# Editing a minibinder against an ABC transporter ATPase

The starting design was a three-helix minibinder of 63 residues, modelled against the ATPase component of an ABC-type transport system involved in resistance to organic solvents.

Target sequence: MSFVSPSTATEPTTQLPHAGNLPAGDQVRRDGNGQLRHSMEVRNVVKSFGSFRVMNGMSIDFVDDAITTVLGPSGTGKSVLLKHLVGLLEPDDGEIVVFGKNIWQISEKERYDLRKKFGVLFQDGALFGSMNIYDNTAFPLRKHTDLDESDIEEIVVSRLQEVGLEKAMAKLPSEVSGGMRKRAGFARALVLDPEVVLFDEPDSGLDPVRTSLLNDLILKMHNEHKGTYLLVTHDIRTARKVSDYVGLIWQGQVVHYGEAEEAFASEDPFVRQFLSGDSAGPLGMD

Starting design: MTKFEKALKDLEKALKKAKELGEKSPSVDLEDIFNSVIEKFNFLFNPDEEEKEKVEKKVKKYL

Here is the predicted structure of the unmutated complex.
Amino acid sequence: MSFVSPSTATEPTTQLPHAGNLPAGDQVRRDGNGQLRHSMEVRNVVKSFGSFRVMNGMSIDFVDDAITTVLGPSGTGKSVLLKHLVGLLEPDDGEIVVFGKNIWQISEKERYDLRKKFGVLFQDGALFGSMNIYDNTAFPLRKHTDLDESDIEEIVVSRLQEVGLEKAMAKLPSEVSGGMRKRAGFARALVLDPEVVLFDEPDSGLDPVRTSLLNDLILKMHNEHKGTYLLVTHDIRTARKVSDYVGLIWQGQVVHYGEAEEAFASEDPFVRQFLSGDSAGPLGMD
Amino acid sequence: MTKFEKALKDLEKALKKAKELGEKSPSVDLEDIFNSVIEKFNFLFNPDEEEKEKVEKKVKKYL
């Protein structure tokens, strides 16, 4: 278990949760010291774009084989966090450790190989517009494996059936709904049997019924395929439904991290307002 | 057309749309939009060293 220390704070860290109280259980992996194993660790990361500091000494660790949801308002660095984890964006300070390696202290080839262990569902599905649903889903297999097309077809058809798209395989992304594009992106994210799946606001733009169905699918796929899931979202219903752990980001820092049950029962006024959606409280003013 | 060539065409279309957006909206930082498009493409495609050169050539057409 990694301890997190805010590098720029002069105040007590009691408002920033640490992973030291994470649950023990048969469903999570442990290291050789009996501590919870983490697939990804963010250590005092700082990142700015011009004068805007997006990550301000952020620290958070992601428990292996668990579903963690990171919540925060728009523009709070949630998608920037995902880009750091996959080695597409280098921090200005701090460390990103993935599978025990500081990903900015390994070679470019090692980062190339590391990205094969990730699946990513982007907010808009991010399908290649000139490829049909089948070809989009098959792309990682064709790029990164030596499987022949009959083996690829078996995997691709299975993943598309799991997300309910077996009758849309020949369609282009422009010929299907946004919800269908998201499910296709999910199937694509799973074809390499990734160790980590990242979800960039997967529930955005969906009505409550479609959001519930997507969240059911996330739970189903995690149960069937395992792996570490990290969702970034602002939808509290998603966090309540799918999460083993919840992290809250405010102004470039983690203001809460822990079991989902503990987060939703928290007596911290910032956490309570954040999770209730009330306008009354300490959030919303400088 | 190979799958790589199709993906490069989709990248080019996305960069062209980003450039048009930057020209219509003076407050938009065109470099940030291009970086976002390129980063998403680089993850989904995960280009090797030879492929990176081709991606960079496409990007330079829109700088």

The binder's first helix lay against target Phe128 and Phe139, with binder Asp10 hydrogen-bonded to a target loop. The second helix set Phe43 and Leu44 on a largely hydrophobic surface around target Phe122. The following loop met target Tyr112, and the third helix added salt bridges.

All structures and outcomes here are model predictions, not experimental findings. Each candidate was compared with the template, the best design up to that point.

## Leu44→Val

Binder Leu44, in the second helix, rested against target Phe122, Ala126 and Arg188. With valine there, the candidate outperformed the starting design in silico and became the template.

Val44 kept target Phe122 and Arg188 but exchanged Ala126 for Phe128, while binder Glu49 gained contact with target Glu108. A shorter hydrophobic side chain may fit better between the two aromatic rings.

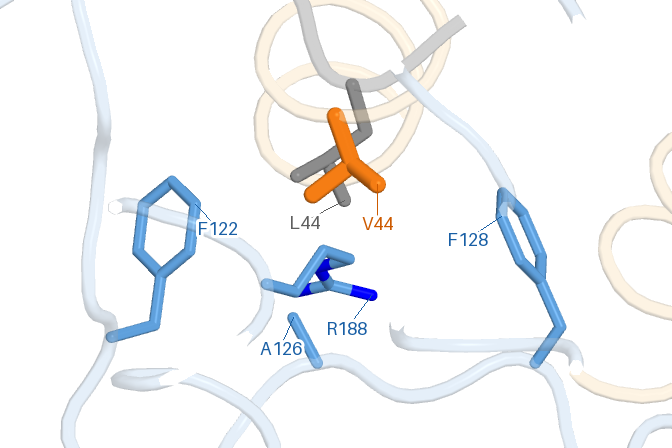
Leu44→Val, with the old side chain gray, the new one orange, and target Phe122, Ala126, Phe128 and Arg188 blue. Throughout, dashed lines are the polar contacts of just the one model drawn; a bond that most other predictions lack is treated as absent in the text.

## Lys52→His

In the binder's third helix, Lys52 formed a salt bridge with target Glu108 but also lay near the positive target Arg115. Histidine performed on a par with the template and was not kept.

His52 had no stable target contact, and binder Glu49 lost target Glu108. Removing an attraction and a repulsion together may have cancelled out.

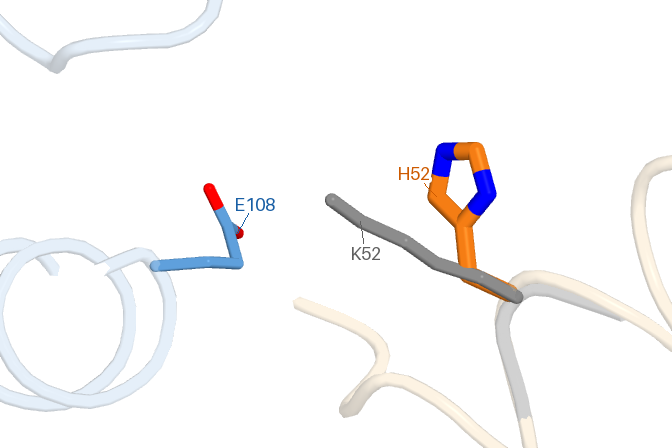
Lys52→His beside target Glu108.

## Phe43→Lys

Binder Phe43 reached from the second helix to target Leu82, Lys83, Val86, Leu88, Val120 and Phe122. The lysine candidate underperformed by a wide margin.

It could not be placed reliably on the target, so its contacts are unknown. A positive charge probably suits this mostly nonpolar pocket poorly, especially beside target Lys83.

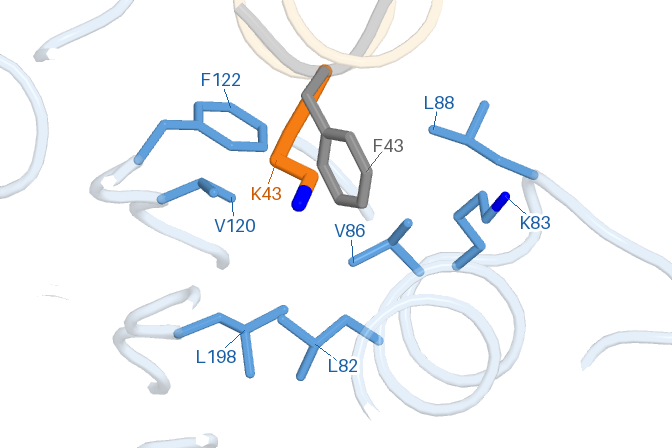
Phe43→Lys laid onto the template's pose, among target Leu82, Lys83, Val86, Leu88, Val120 and Phe122.

## Asp10→Asn

Binder Asp10, in the first helix, touched target Phe128, Gly129 and Ser130, hydrogen-bonding to the backbone of the last two and to the serine side chain. Asparagine underperformed the template.

Asn10 kept the hydrogen bonds but packed only against target Phe128. A charged carboxylate is likely a better partner than a neutral amide for this loop's backbone NH groups and hydroxyl.

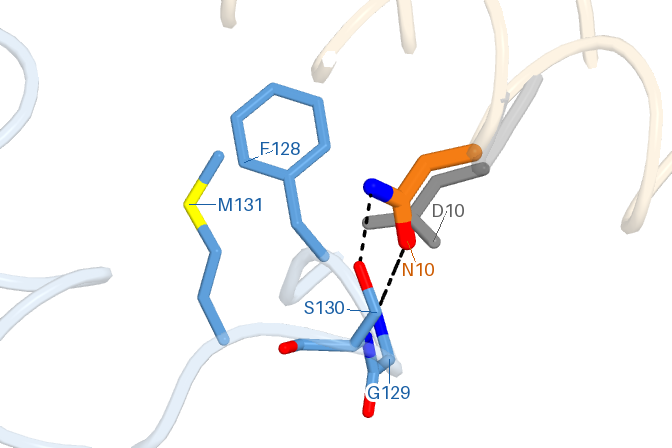
Asp10→Asn with target Phe128, Gly129, Ser130 and Met131.

## Val44→Asn

The template's Val44 sat against target Phe122, Phe128 and Arg188. Asparagine, similar in size but polar, underperformed in silico.

Asn44 hydrogen-bonded to target Arg188 and the Ala126 backbone but lost Phe128, and binder Phe43 lost target Leu82. The new bonds probably did not repay the lost packing and the cost of stripping water from an amide.

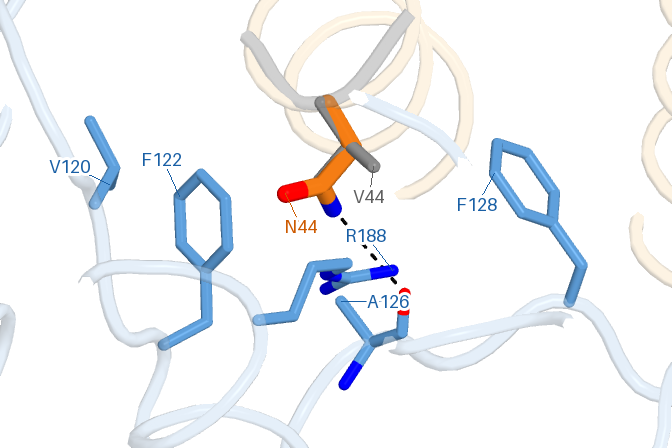
Val44→Asn with target Phe122, Ala126, Phe128 and Arg188.

## Asn46→Leu

Binder Asn46, in the loop after the second helix, touched target Tyr112, Arg115 and His144, hydrogen-bonding to Arg115 and the Tyr112 backbone. With leucine, the candidate greatly underperformed the template.

Leu46 added contact with target Lys116 and bonded to Tyr112 through its own backbone, but the side-chain hydrogen bonds were gone. Binder Asp10 also lost target Gly129, and binder Phe43 lost target Leu82, suggesting that the amide helps seat the wider interface.

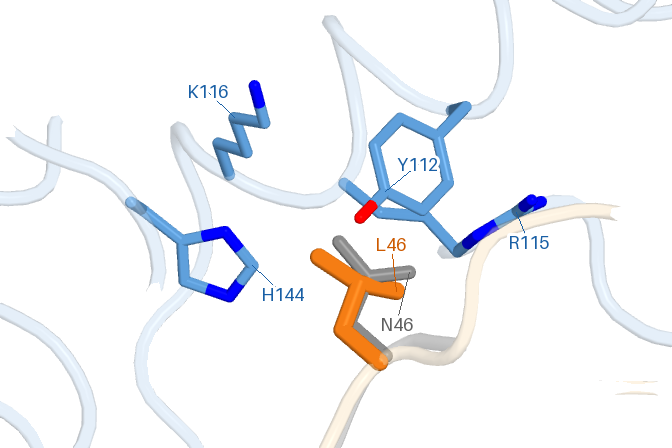
Asn46→Leu with target Tyr112, Arg115, Lys116 and His144.

## Val44→Gly

This edit removed the binder side chain lying against target Phe122, Phe128 and Arg188. The candidate underperformed severely.

No dependable binding pose emerged. Glycine probably left a gap at the interface, and its flexibility may also have destabilized the helix.

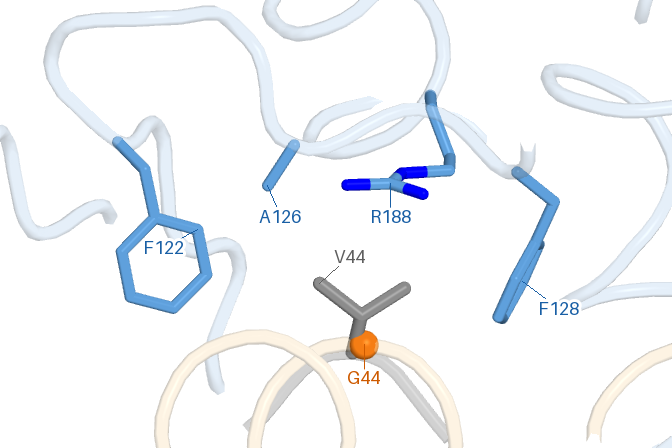
Val44→Gly with target Phe122, Ala126, Phe128 and Arg188.

## Lys3→Leu

Early in the binder's first helix, Lys3 lay against target Phe139 and Arg142, close to the arginine's positive charge. The leucine candidate outperformed the template in silico and replaced it, carrying both Leu3 and Val44 forward.

Leu3 kept both contacts and added target Lys143, although binder Asp10 stopped packing against target Gly129. Leucine likely removed a repulsion while still covering the aromatic ring and the hydrocarbon stems of the basic residues.

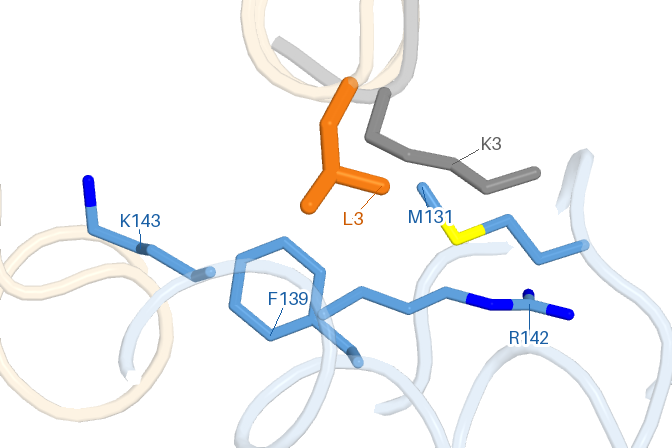
Lys3→Leu with target Met131, Phe139, Arg142 and Lys143.

## Phe43→Arg

In the new template, Phe43 still filled the target pocket that includes Val86, Leu88, Val120 and Phe122. Arginine there underperformed.

Arg43 found a salt bridge with target Asp200 but retained only Leu88 and Phe122 from the pocket, and binder Val44 lost target Arg188. The ion pair apparently could not replace the ring's broad packing.

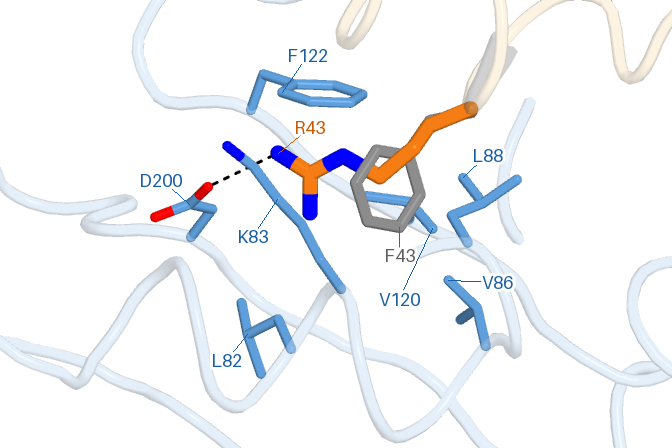
Phe43→Arg with target Val86, Leu88, Val120, Phe122 and Asp200.

## Pro47→Asp

Pro47, in the binder's loop, only grazed target Tyr112 and Lys143. Changing it to aspartate gave a candidate that underperformed heavily.

Its position on the target was uncertain, and such light contacts do not explain so large a loss. Proline's rigidity may hold the loop in the shape that presents binder Asn46.

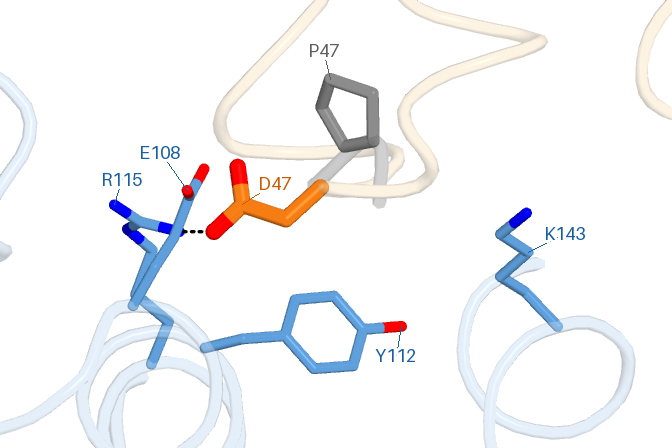
Pro47→Asp with target Glu108, Tyr112, Arg115 and Lys143.

## Asn46→Pro

Binder Asn46 lay against target His144 and hydrogen-bonded to target Arg115 and the Tyr112 backbone. In silico, proline underperformed by a large margin.

Pro46 made backbone hydrogen bonds to target Tyr112 and Lys143 but lost Arg115. Binder Phe43 also parted from target Leu82 and Lys83, and binder Asp48 from target Tyr112. Losing the amide probably mattered, perhaps compounded by a distorted loop.

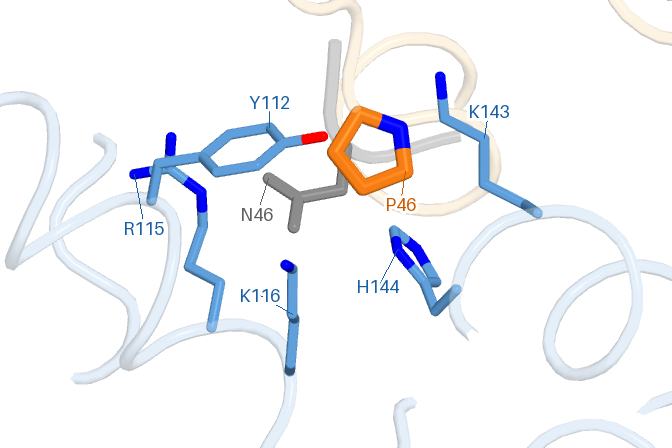
Asn46→Pro with target Tyr112, Arg115, Lys143 and His144.

## Phe43→Glu

This edit put a negative charge where binder Phe43 touched target Lys83 and the surrounding hydrophobic residues. The candidate underperformed the template.

Glu43 touched only target Lys83, Leu88 and Phe122. Binder Lys40 lost its salt bridge to target Asp124, and binder Glu39 and Val44 lost some packing. The pocket appears to prefer a nonpolar ring to a charge of either sign.

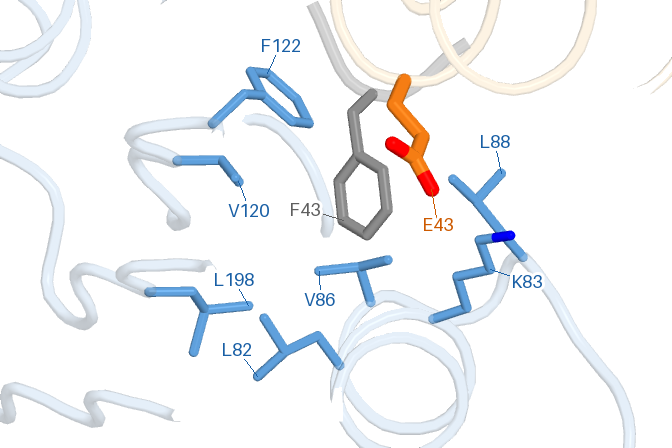
Phe43→Glu with target Leu82, Lys83, Val86, Leu88, Val120 and Phe122.

## Lys52→Tyr

Binder Lys52 still paired with target Glu108, near target Arg115. Tyrosine left performance essentially unchanged, so the template stayed.

Tyr52 found no lasting partner, and binder Asp10 lost its packing against target Ser130. As with histidine, the result suggests that the lysine contributed little on balance.

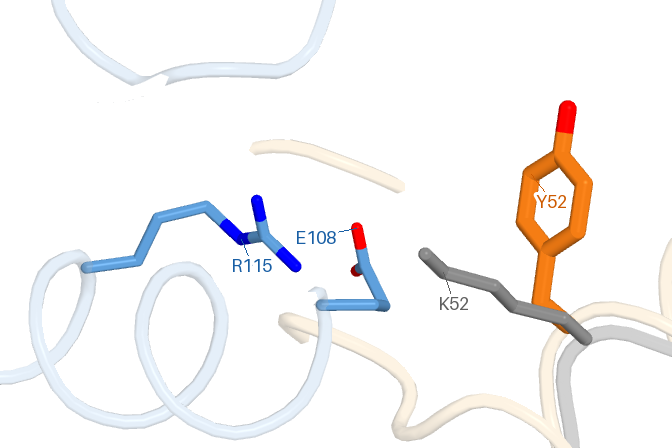
Lys52→Tyr with target Glu108 and Arg115.

## Glu49→Lys

Glu49, at the start of the binder's third helix, touched target Glu108. With its charge reversed, the candidate roughly matched the template and was not adopted.

Lys49 made no persistent target contact, despite the nearby opposite charge. It may have remained mobile in solvent.

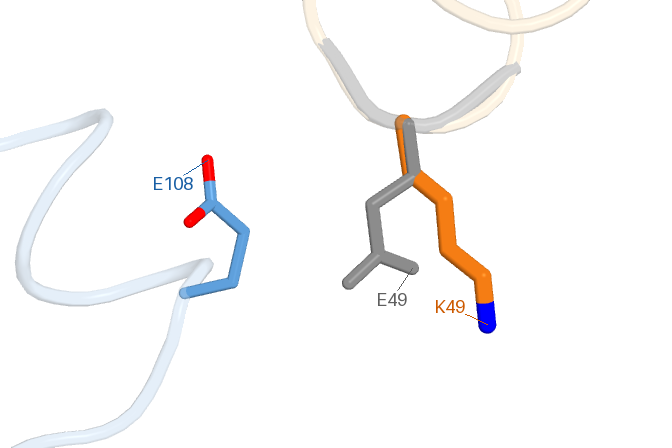
Glu49→Lys beside target Glu108.

## Glu49→Val

Here a small hydrophobic side chain replaced the same binder glutamate against target Glu108. The candidate came out about level, and the template was retained.

Val49 only brushed target Glu108. Similar results for acidic, basic and nonpolar residues suggest a peripheral position.

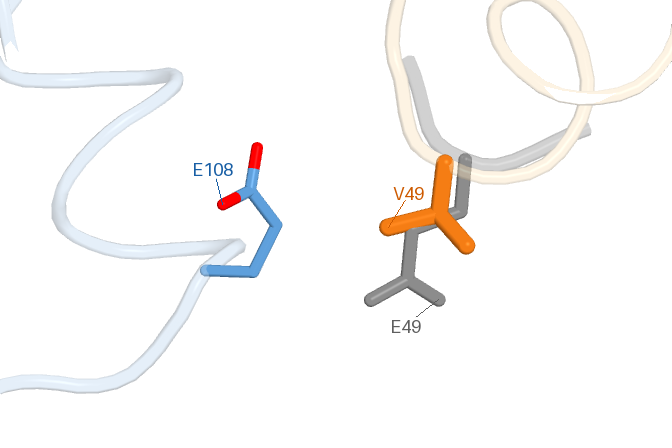
Glu49→Val beside target Glu108.

## Asn46→Leu on the Leu3 template

Leucine again replaced binder Asn46, which touched target Tyr112, Arg115 and His144, now with binder Leu3 present. It underperformed in silico, by a smaller margin than on the earlier template.

Leu46 again reached target Lys116 and lacked the side-chain hydrogen bonds, while binder Phe43 lost target Leu82. This time binder Asp10 kept its bond to target Gly129, which may explain the milder loss.

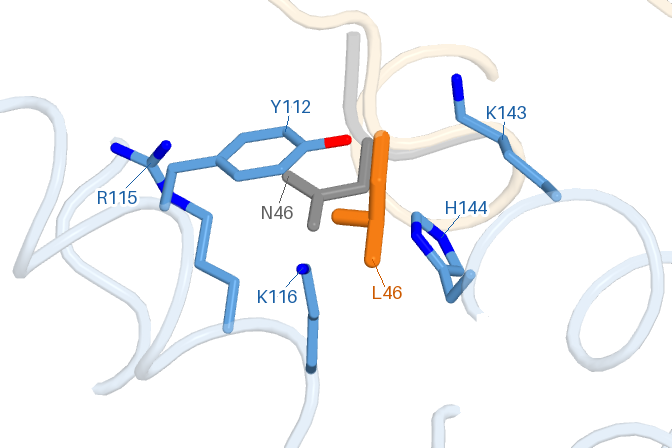
Asn46→Leu with target Tyr112, Arg115, Lys116, Lys143 and His144.

## What this target wants from a binder

The best design carried Lys3→Leu + Leu44→Val. It far outperformed the starting design in silico, and its interface was predicted with confidence.

Final design: MTLFEKALKDLEKALKKAKELGEKSPSVDLEDIFNSVIEKFNFVFNPDEEEKEKVEKKVKKYL

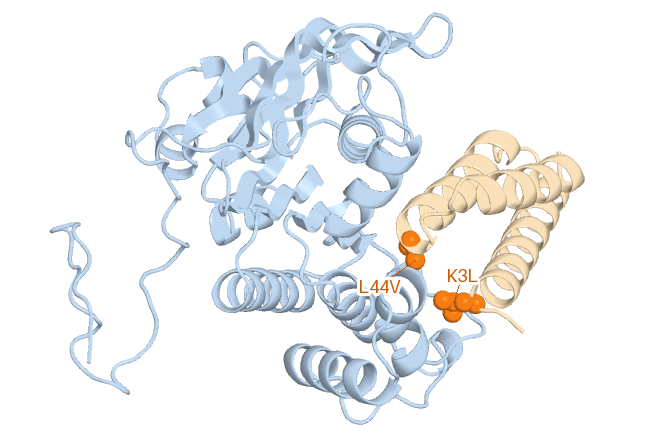
The final complex, with the target pale blue, the binder pale orange, and the side chains from Lys3→Leu + Leu44→Val as orange spheres.

The predictions favor a hydrophobic center on the binder's second helix: phenylalanine at 43 in the pocket around target Leu88 and Phe122, and compact valine at 44 against target Phe122 and Phe128. At binder position 3, they favor leucine over lysine beside target Arg142 and Lys143.

Around that center, they favor specific polar partners, with binder Asp10 at target Gly129 and Ser130, and binder Asn46 at target Tyr112 and Arg115, probably supported by binder Pro47. Binder Phe41 and Phe45 and the salt bridges from Glu39, Lys40 and Glu51 also line the interface, but were never edited. Binder positions 49 and 52 tolerated the changes tried without gain.

For predicted affinity, the edits to avoid are a charge at binder position 43, asparagine or glycine at 44, neutralizing Asp10, removing the Asn46 amide, and trading Pro47 for aspartate.